# Mutational analysis of a minibinder against a YubB ferredoxin-like protein

The target is a YubB ferredoxin-like domain-containing protein from Burkholderia.

Target sequence: MPNWVTNKVSAPSHVIAAIVSSDDGRVDFARIVKFEGEFPWDGIYADAETMAEVVVGTPLSSNPLLDSLEAANRARADIKKLNDESFEQFIQMLRNFRKVGFLHSMDFARAKWGTKWNACDSSADIEAGTAEFDTAWSCPVPIFEALSRKFPEDVITVTYADEDIGSNCGTFRMRNGEEISSEIAPSWRDMTDAERAKWKAFACEVTGRDPKDYEDEEA

Starting binder sequence: MKLLKAVRISDTEYKIYYIDDDGDEKYYNLEFIDGEYILSYGDTDELVFSGDLTEKELALLNIAVQNLVNDPDQDEYEFDESDAYKYL

Predicted starting complex, target first:
Amino acid sequence: MPNWVTNKVSAPSHVIAAIVSSDDGRVDFARIVKFEGEFPWDGIYADAETMAEVVVGTPLSSNPLLDSLEAANRARADIKKLNDESFEQFIQMLRNFRKVGFLHSMDFARAKWGTKWNACDSSADIEAGTAEFDTAWSCPVPIFEALSRKFPEDVITVTYADEDIGSNCGTFRMRNGEEISSEIAPSWRDMTDAERAKWKAFACEVTGRDPKDYEDEEA
Amino acid sequence: MKLLKAVRISDTEYKIYYIDDDGDEKYYNLEFIDGEYILSYGDTDELVFSGDLTEKELALLNIAVQNLVNDPDQDEYEFDESDAYKYL
């Protein structure tokens, strides 16, 4: 399970309307940046992905430990060991790479949305110019950059908080794809006690959690 | 699993301590051999593969290795789970 990040967005009503699906009233990142490949699986088979990465020559992730682990996995990749379902997924990954330059929708989402899944548990009020939704691990800054570029004269205000109360949270404003102001929590280990209290209160307000439940953790 | 700390044993060897799902303290061996990092279980010496670890665990391990590699005077790195999102 990822850490869930609560995102609260404020912008003019026509900006909010652009990211909300008329079919169900939910926030849908695909309205702004869409994966044009096919990936009809709920998950990724590791052996299929590793084999596809070998075939297409995917670069390593540029961190010494991850690069070593990934290289070891790739050295052991064997197309003959793929079961039927892994083989079908591997083939579809090659089709996707040839068509759109990504093996699957999750790689696309990390690169183009800044988070591996579309908005979860979303709601929007277009007339009020607001939307709320959850994302895995990160506020989806690339989506807000893309949305902001579609409406270059409008300001988008984003407030977010990780369920790990007090870290990975903050607020920023964006115009024409660029951040124009922000207040972002620093790394937890770099905070004073006063800063930790401030950012915990902020995160509780954003996530709708009771600050009393988190006071005992820091006594 | 909960990562605790990474400890430098030598210029090329580290131990990474963790609490397993049963609550027992264990460690990984991390070795730098021929330009590559090799991670193994401390009790069996079997290799650890990326599929054996969650994405959060991989992110935290990356942070620890970067910190210890980049600062040769630092002998220990204490894990902070709040840093994981930076690599995810």
């Amino acid at each position: 399970m990822p850490n869930w990040v609560t995102n609260k967005v404020s912008a003019p009503s026509h900006v909010i309307a652009a990211i909300v699906s008329s079919d169900d009233g939910r926030v849908d990142f695909a309205r702004i940046v869409k994966f044009e490949g096919e990936f009809p699986w709920d998950g990724i088979y590791a052996d299929a992905e590793t084999m596809a990465e070998v075939v297409v020559g995917t670069p390593l992730s540029s961190n010494p430990l991850l690069d070593s682990l990934e290289a070891a996995n790739r050295a052991r990749a064997d197309i003959k060991k793929l079961n039927d379902e892994s083989f079908e997924q591997f083939i579809q990954m090659l089709r996707n790479f040839r068509k759109v330059g990504f093996l699957h929708s999750m790689d696309f989402a990390r690169a183009k949305w800044g988070t591996k899944w579309n908005a979860c548990d979303s709601s929007a009020d277009i007339e009020a110019g607001t939307a709320e939704f959850d994302t895995a691990w990160s506020c989806p800054v690339p989506i807000f950059e893309a949305l902001s570029r579609k409406f270059p004269e409008d300001v988008i205000t984003v407030t977010y908080a990780d369920e790990d109360i007090g870290s990975n949270c903050g607020t920023f404003r964006m115009r024409n794809g660029e951040e124009i102001s922000s207040e972002i929590a620093p790394s937890w280990r770099d905070m004073t006690d006063a800063e930790r209290a401030k950012w915990k209160a902020f995160a509780c307000e954003v996530t709708g959690r009771d600050p009393k439940d988190y006071e005992d953790e820091e006594a | 699993m909960k990562l605790l700390k990474a400890v430098r044993i030598s210029d090329t060897e580290y131990k990474i301590y963790y609490i397993d799902d049963d609550g027992d303290e264990k460690y990984y061996n991390l070795e730098f051999i021929d330009g590559e990092y090799i991670l193994s279980y401390g009790d069996t010496d079997e290799l650890v593969f990326s599929g054996d670890l969650t994405e959060k665990e991989l992110a935290l391990l990356n942070i620890a290795v970067q910190n210890l590699v980049n600062d040769p005077d630092q002998d220990e790195y204490e894990f902070d789970e709040s840093d994981a999102y930076k690599y995810l």

All structures and outcomes below are computed, so each verdict describes the quality of a predicted interface that no experiment has tested.

## F49Y and Q66E

The starting binder serves as the first reference. F49Y adds a hydroxyl to its loop residue Phe49, which lies against target Arg76, and Q66E puts a charge on Gln66 in helix 1, which touches target Asn63. The pair is expected to hurt greatly and is discarded. The binder can no longer be placed reliably on the target, leaving no contacts to show which mutation is responsible.

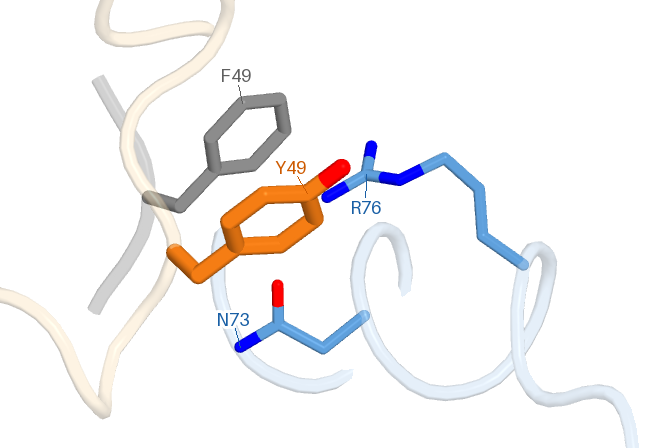
F49Y beside target Asn73 and Arg76, with the old side chain in gray, the new one in orange and target residues in blue. Dashes in these pictures mark polar contacts in a single prediction; only those that persist from model to model count as bonds in the text.

## E36L and K56L

Leucine replaces both binder Glu36, which grazes target Ser68 from strand 4, and Lys56, which rests on target Trp137 from helix 1. Little net change is expected, and the reference stands.

Binder Leu36 sits against target Ser68, whereas Leu56 finds no lasting partner. Binder Tyr85 gains hydrogen bonds to target Asn3 and Asp164 and contact with Asp162, but the hydrogen bonds from binder Glu55 to target Trp137 and from binder Lys86 to target Ser187 disappear. Gains and losses may cancel.

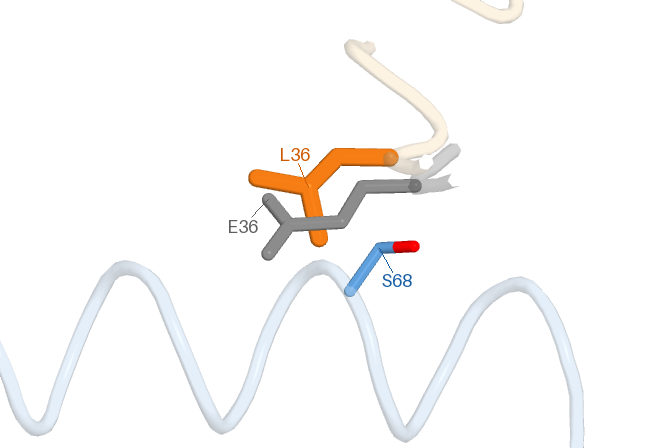
E36L next to target Ser68.

## S50L and Q66E

Binder Ser50, a loop residue hydrogen-bonded to target Asn73, becomes leucine, while Gln66, beside target Asn63, becomes glutamate. This combination is expected to help greatly, and the design becomes the reference.

Leu50 lies against target Leu69, Glu70 and Asn73, and Glu66 adds a hydrogen bond to target Asn63. Burying leucine against leucine plausibly repays the lost serine bond, although neither mutation is tested alone. Since Q66E is acceptable here, F49Y is the likelier liability in the first design.

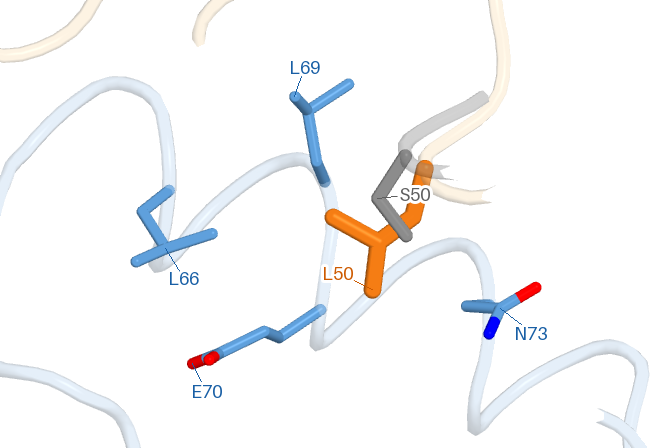
S50L among target Leu66, Leu69, Glu70 and Asn73.

## S82I and L88M

In binder helix 2, Ser82 lightly touches target Asp164, Ser167 and Trp188, and the binder's terminal Leu88 leans on target Trp137. Changing them to isoleucine and methionine is expected to hurt severely, so neither is kept. No dependable binding mode emerges. Isoleucine may crowd a largely polar site, or the more flexible methionine may cover the tryptophan less well.

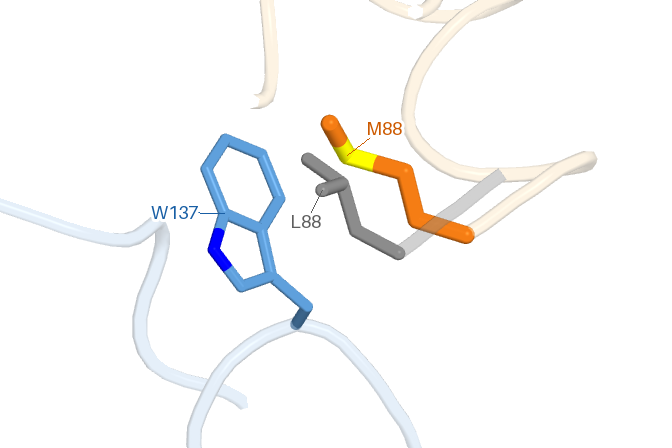
L88M near target Trp137, with the variant superposed on the reference pose.

## E78N and D80M

Binder Glu78, in strand 5, forms a backbone hydrogen bond with target Arg189, and the nearby loop residue Asp80 skirts target Trp188 and Arg189. Asparagine and methionine at these positions are expected to hurt substantially, and the reference is retained. The placement of the binder becomes uncertain. A backbone bond need not depend on the side chain, so the loss of negative charge near the arginine is a plausible cause.

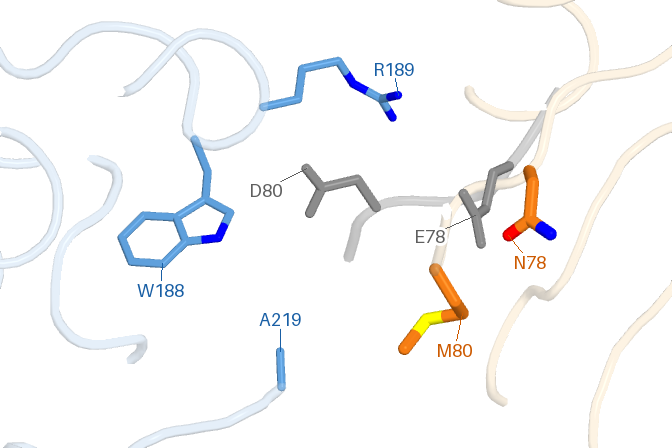
D80M and E78N overlaid on the reference pose, with target Trp188, Arg189 and Ala219.

## E55R and Y85N

E55R reverses the charge of binder Glu55 in helix 1, which forms salt bridges with target Arg110 and Lys116 and a hydrogen bond with Trp137. Y85N shortens binder Tyr85, which meets target Asn168 from helix 2. Together they are expected to hurt badly and are dropped. The model yields no trustworthy complex, but repulsion between the new arginine and the basic target residues is a reasonable inference.

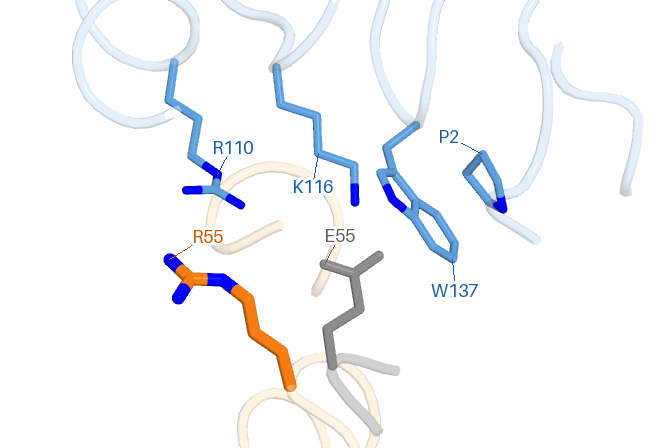
E55R with target Pro2, Arg110, Lys116 and Trp137.

## F49Y and E55F

Tyrosine again replaces binder Phe49, the neighbor of target Arg76, while phenylalanine replaces Glu55, the partner of target Arg110, Lys116 and Trp137. The reference stays, as these mutations are expected to hurt considerably. The binder has no well-defined position. An aromatic ring might suit the tryptophan but cannot form salt bridges, and F49Y is already suspect, so either could be at fault.

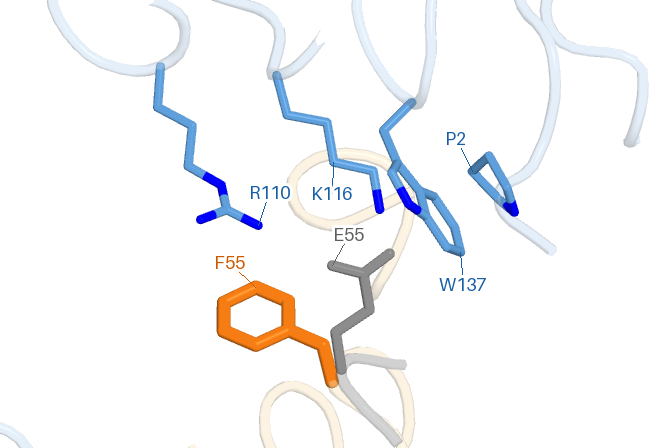
E55F superposed on the reference pose, near target Pro2, Arg110, Lys116 and Trp137.

## L30W and Y37V

L30W enlarges binder Leu30 in strand 3, which only just reaches target Leu65. Y37V shrinks binder Tyr37 in strand 4, which covers target Pro64 and Leu65 and makes a backbone hydrogen bond with Ser68. The exchange is expected to hurt and is not adopted.

Trp30 now presses against target Leu65, Val37 keeps the tyrosine's partners, and binder Leu39 reaches target Leu65 and Leu69. However, binder Glu66 loses its hydrogen bond to target Asn63. That loss or the smaller surface of valine may outweigh the added packing, though the contacts do not settle the matter.

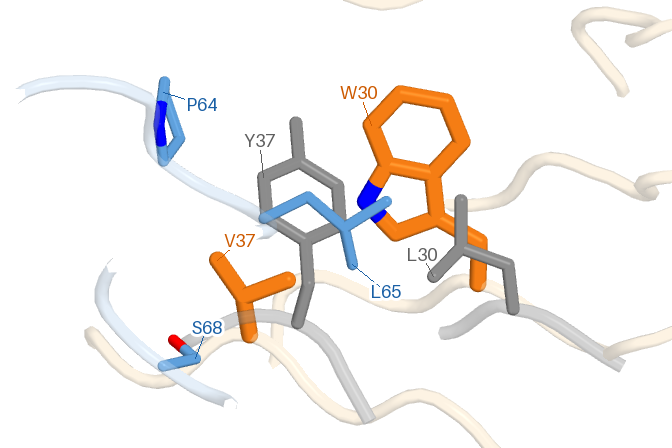
Y37V and L30W beside target Pro64, Leu65 and Ser68.

## L53I and S82T

Two peripheral binder residues gain a branch at the beta carbon: loop residue Leu53, which brushes target Leu69, and Ser82, close to target Asp164, Ser167 and Trp188. These mutations are expected to hurt sharply and are set aside. No reliable arrangement is predicted, and such faint original contacts do not explain why. Both replacements of Ser82 are beta-branched, a shape that helices tend to disfavor, but each comes with another mutation.

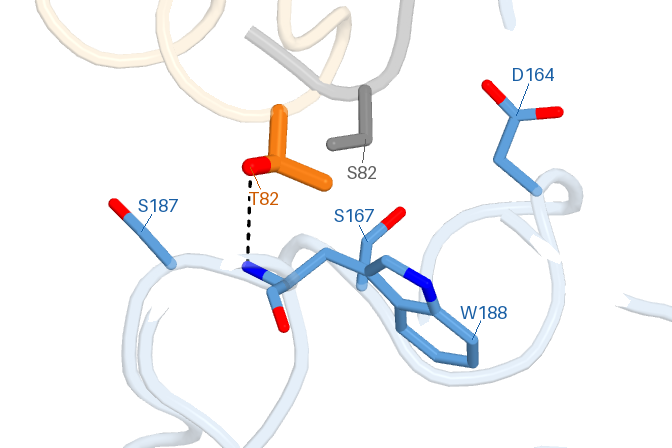
S82T with target Asp164, Ser167, Ser187 and Trp188.

## F79E and K86R

Binder Phe79, in a loop at the fringe of target Arg189, becomes glutamate, and Lys86 in helix 2, hydrogen-bonded to target Ser187, becomes arginine. The changes are expected to hurt a great deal, leaving the reference in place. The complex is too uncertain for contacts to be read. Glutamate could in principle pair with the target arginine, but it may unsettle the binder loop, or Arg86 may fit poorly.

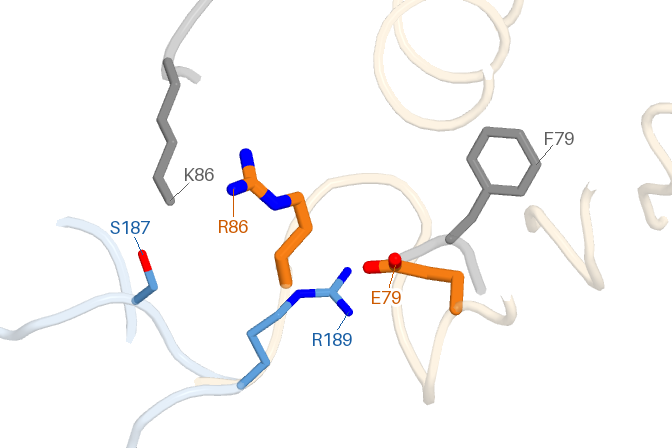
K86R and F79E laid over the reference pose, with target Ser187 and Arg189.

## Y37S and Y77H

This design replaces two binder tyrosines: Tyr37, against target Pro64, Leu65 and Ser68, and Tyr77 in strand 5, which lies along target Arg189 and hydrogen-bonds to it. It is expected to hurt predicted binding severely and is rejected. No convincing interface remains, perhaps because the smaller side chains weaken separate patches at once.

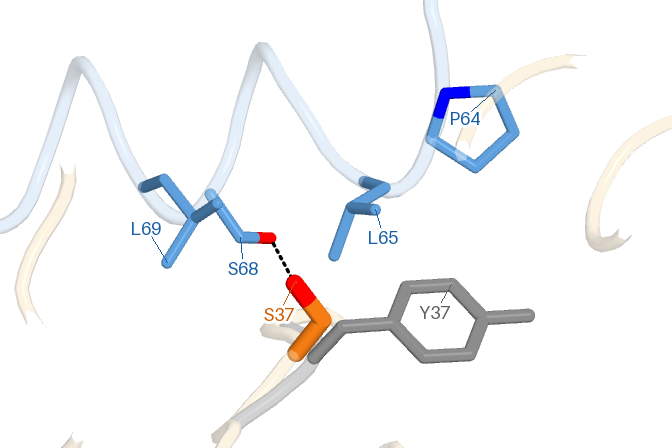
Y37S near target Pro64, Leu65, Ser68 and Leu69.

## N62P and Y85K

Proline replaces binder Asn62, which contacts target Asn63 and Leu66 from helix 1, and lysine replaces Tyr85, next to target Asn168. The pair is expected neither to help nor to hurt appreciably, and is not carried forward.

Pro62 keeps the old neighbors and adds target Leu65, a gain that helix strain might offset. Lys85 still reaches target Asn168, suggesting that this contact needs no ring, while binder Lys86 loses its bond to target Ser187.

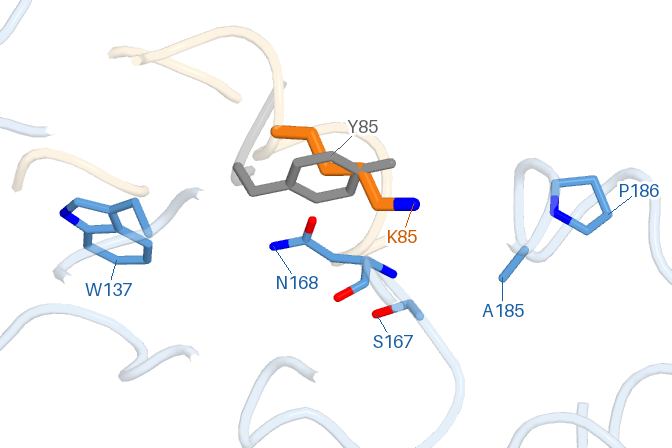
Y85K with target Trp137, Ser167, Asn168, Ala185 and Pro186.

## F49N and L61F

F49N removes the binder ring that lies against target Arg76, and L61F adds a ring in helix 1, where binder Leu61 scarcely meets target Leu65. Expected to hurt heavily, both are abandoned. The prediction does not settle on a bound position. Asparagine would offer the arginine much less flat surface, and Phe61 might also crowd its surroundings.

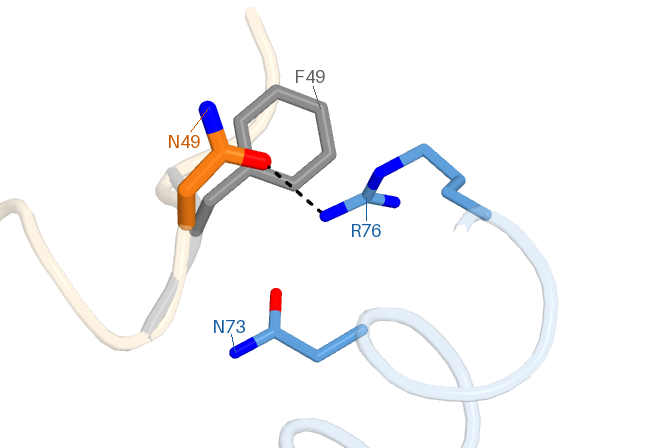
F49N beside target Asn73 and Arg76.

## A59N and F79I

Binder Ala59 in helix 1, which has no persistent target contact, becomes asparagine, and Phe79, at the edge of target Arg189, becomes isoleucine. The mutations are expected to help, making this design the reference.

Neither new residue steadily touches the target. Elsewhere, binder Glu66 and Val69 gain contact with target Pro64, while binder Tyr37 leaves target Leu65 and binder Leu50 leaves target Glu70. A small shift in seating is possible, but the contacts give no direct explanation.

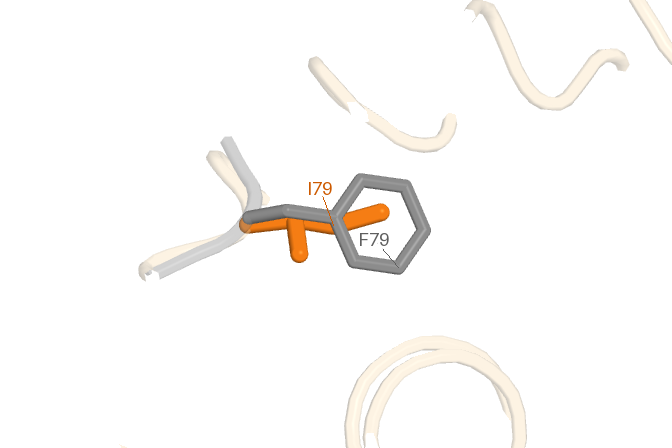
F79I, with no target residue near enough to be drawn.

## E36L and N62A

E36L returns at the binder position grazing target Ser68. It is paired with N62A, which trims a binder asparagine that touches target Asn63 and hydrogen-bonds to the backbone of target Leu66. This pair is expected to help and is kept.

Leu36 rests against target Ser68, while Ala62 touches target Leu66 and forms a backbone hydrogen bond with target Asn63. Alanine favors helices and may suit this leucine-rich surface. E36L brings no net gain alongside K56L, which hints at a role for N62A without isolating it.

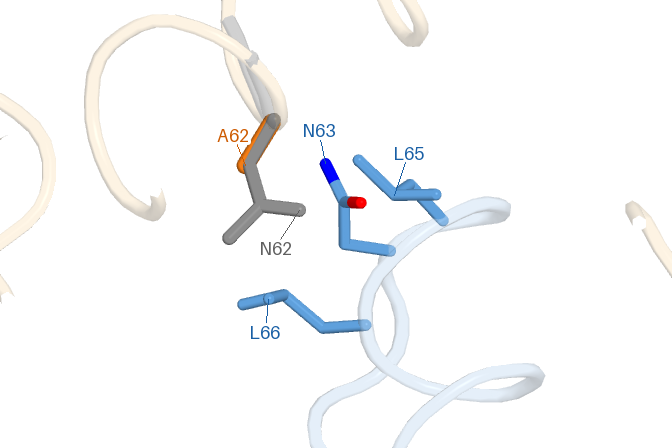
N62A with target Asn63, Leu65 and Leu66.

## The resulting binder

The best design carries E36L, S50L, A59N, N62A, Q66E and F79I. Its interface is modelled with confidence and predicted to be far better than that of the starting binder.

Final sequence: MKLLKAVRISDTEYKIYYIDDDGDEKYYNLEFIDGLYILSYGDTDELVFLGDLTEKELNLLAIAVENLVNDPDQDEYEIDESDAYKYL

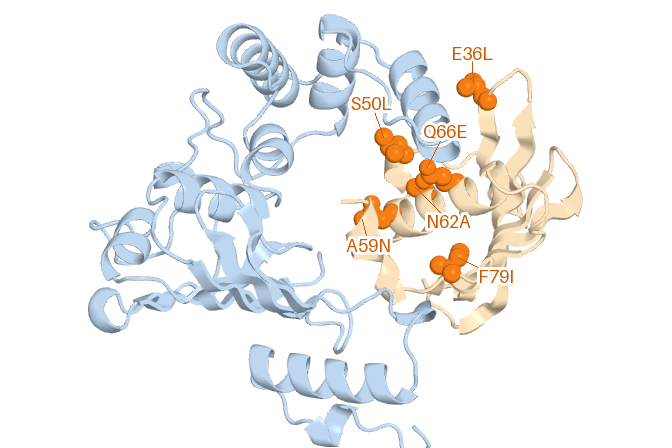
The whole final complex, with the target in pale blue, the binder in pale orange and side chains that differ from the start as orange spheres.

## What the target wants from a binder

Along target Asn63 to Asn73, the predictions favor a largely nonpolar binder face: Leu36, Tyr37, Leu50, Leu58, Val65 and Val69, with a small Ala62 and Tyr87 alongside. Glutamate is accommodated at binder position 66, next to target Pro64.

At the target's basic residues, they favor acidic and aromatic partners. Binder Glu55 pairs with target Arg110 and Lys116, binder Phe49 covers target Arg76, and binder Tyr77, Glu78 and Asp83 engage target Arg189. Target Trp137 is surrounded by binder Glu55, Lys56, Ala84 and Leu88.

Because mutations come in pairs, the cautions are provisional. The predictions argue against replacing binder Phe49 or Glu55, shrinking Tyr37, placing a beta-branched residue at position 82, or stripping acidic residues from around target Arg189. At binder position 79, they favor keeping a hydrophobic side chain over introducing an acidic one.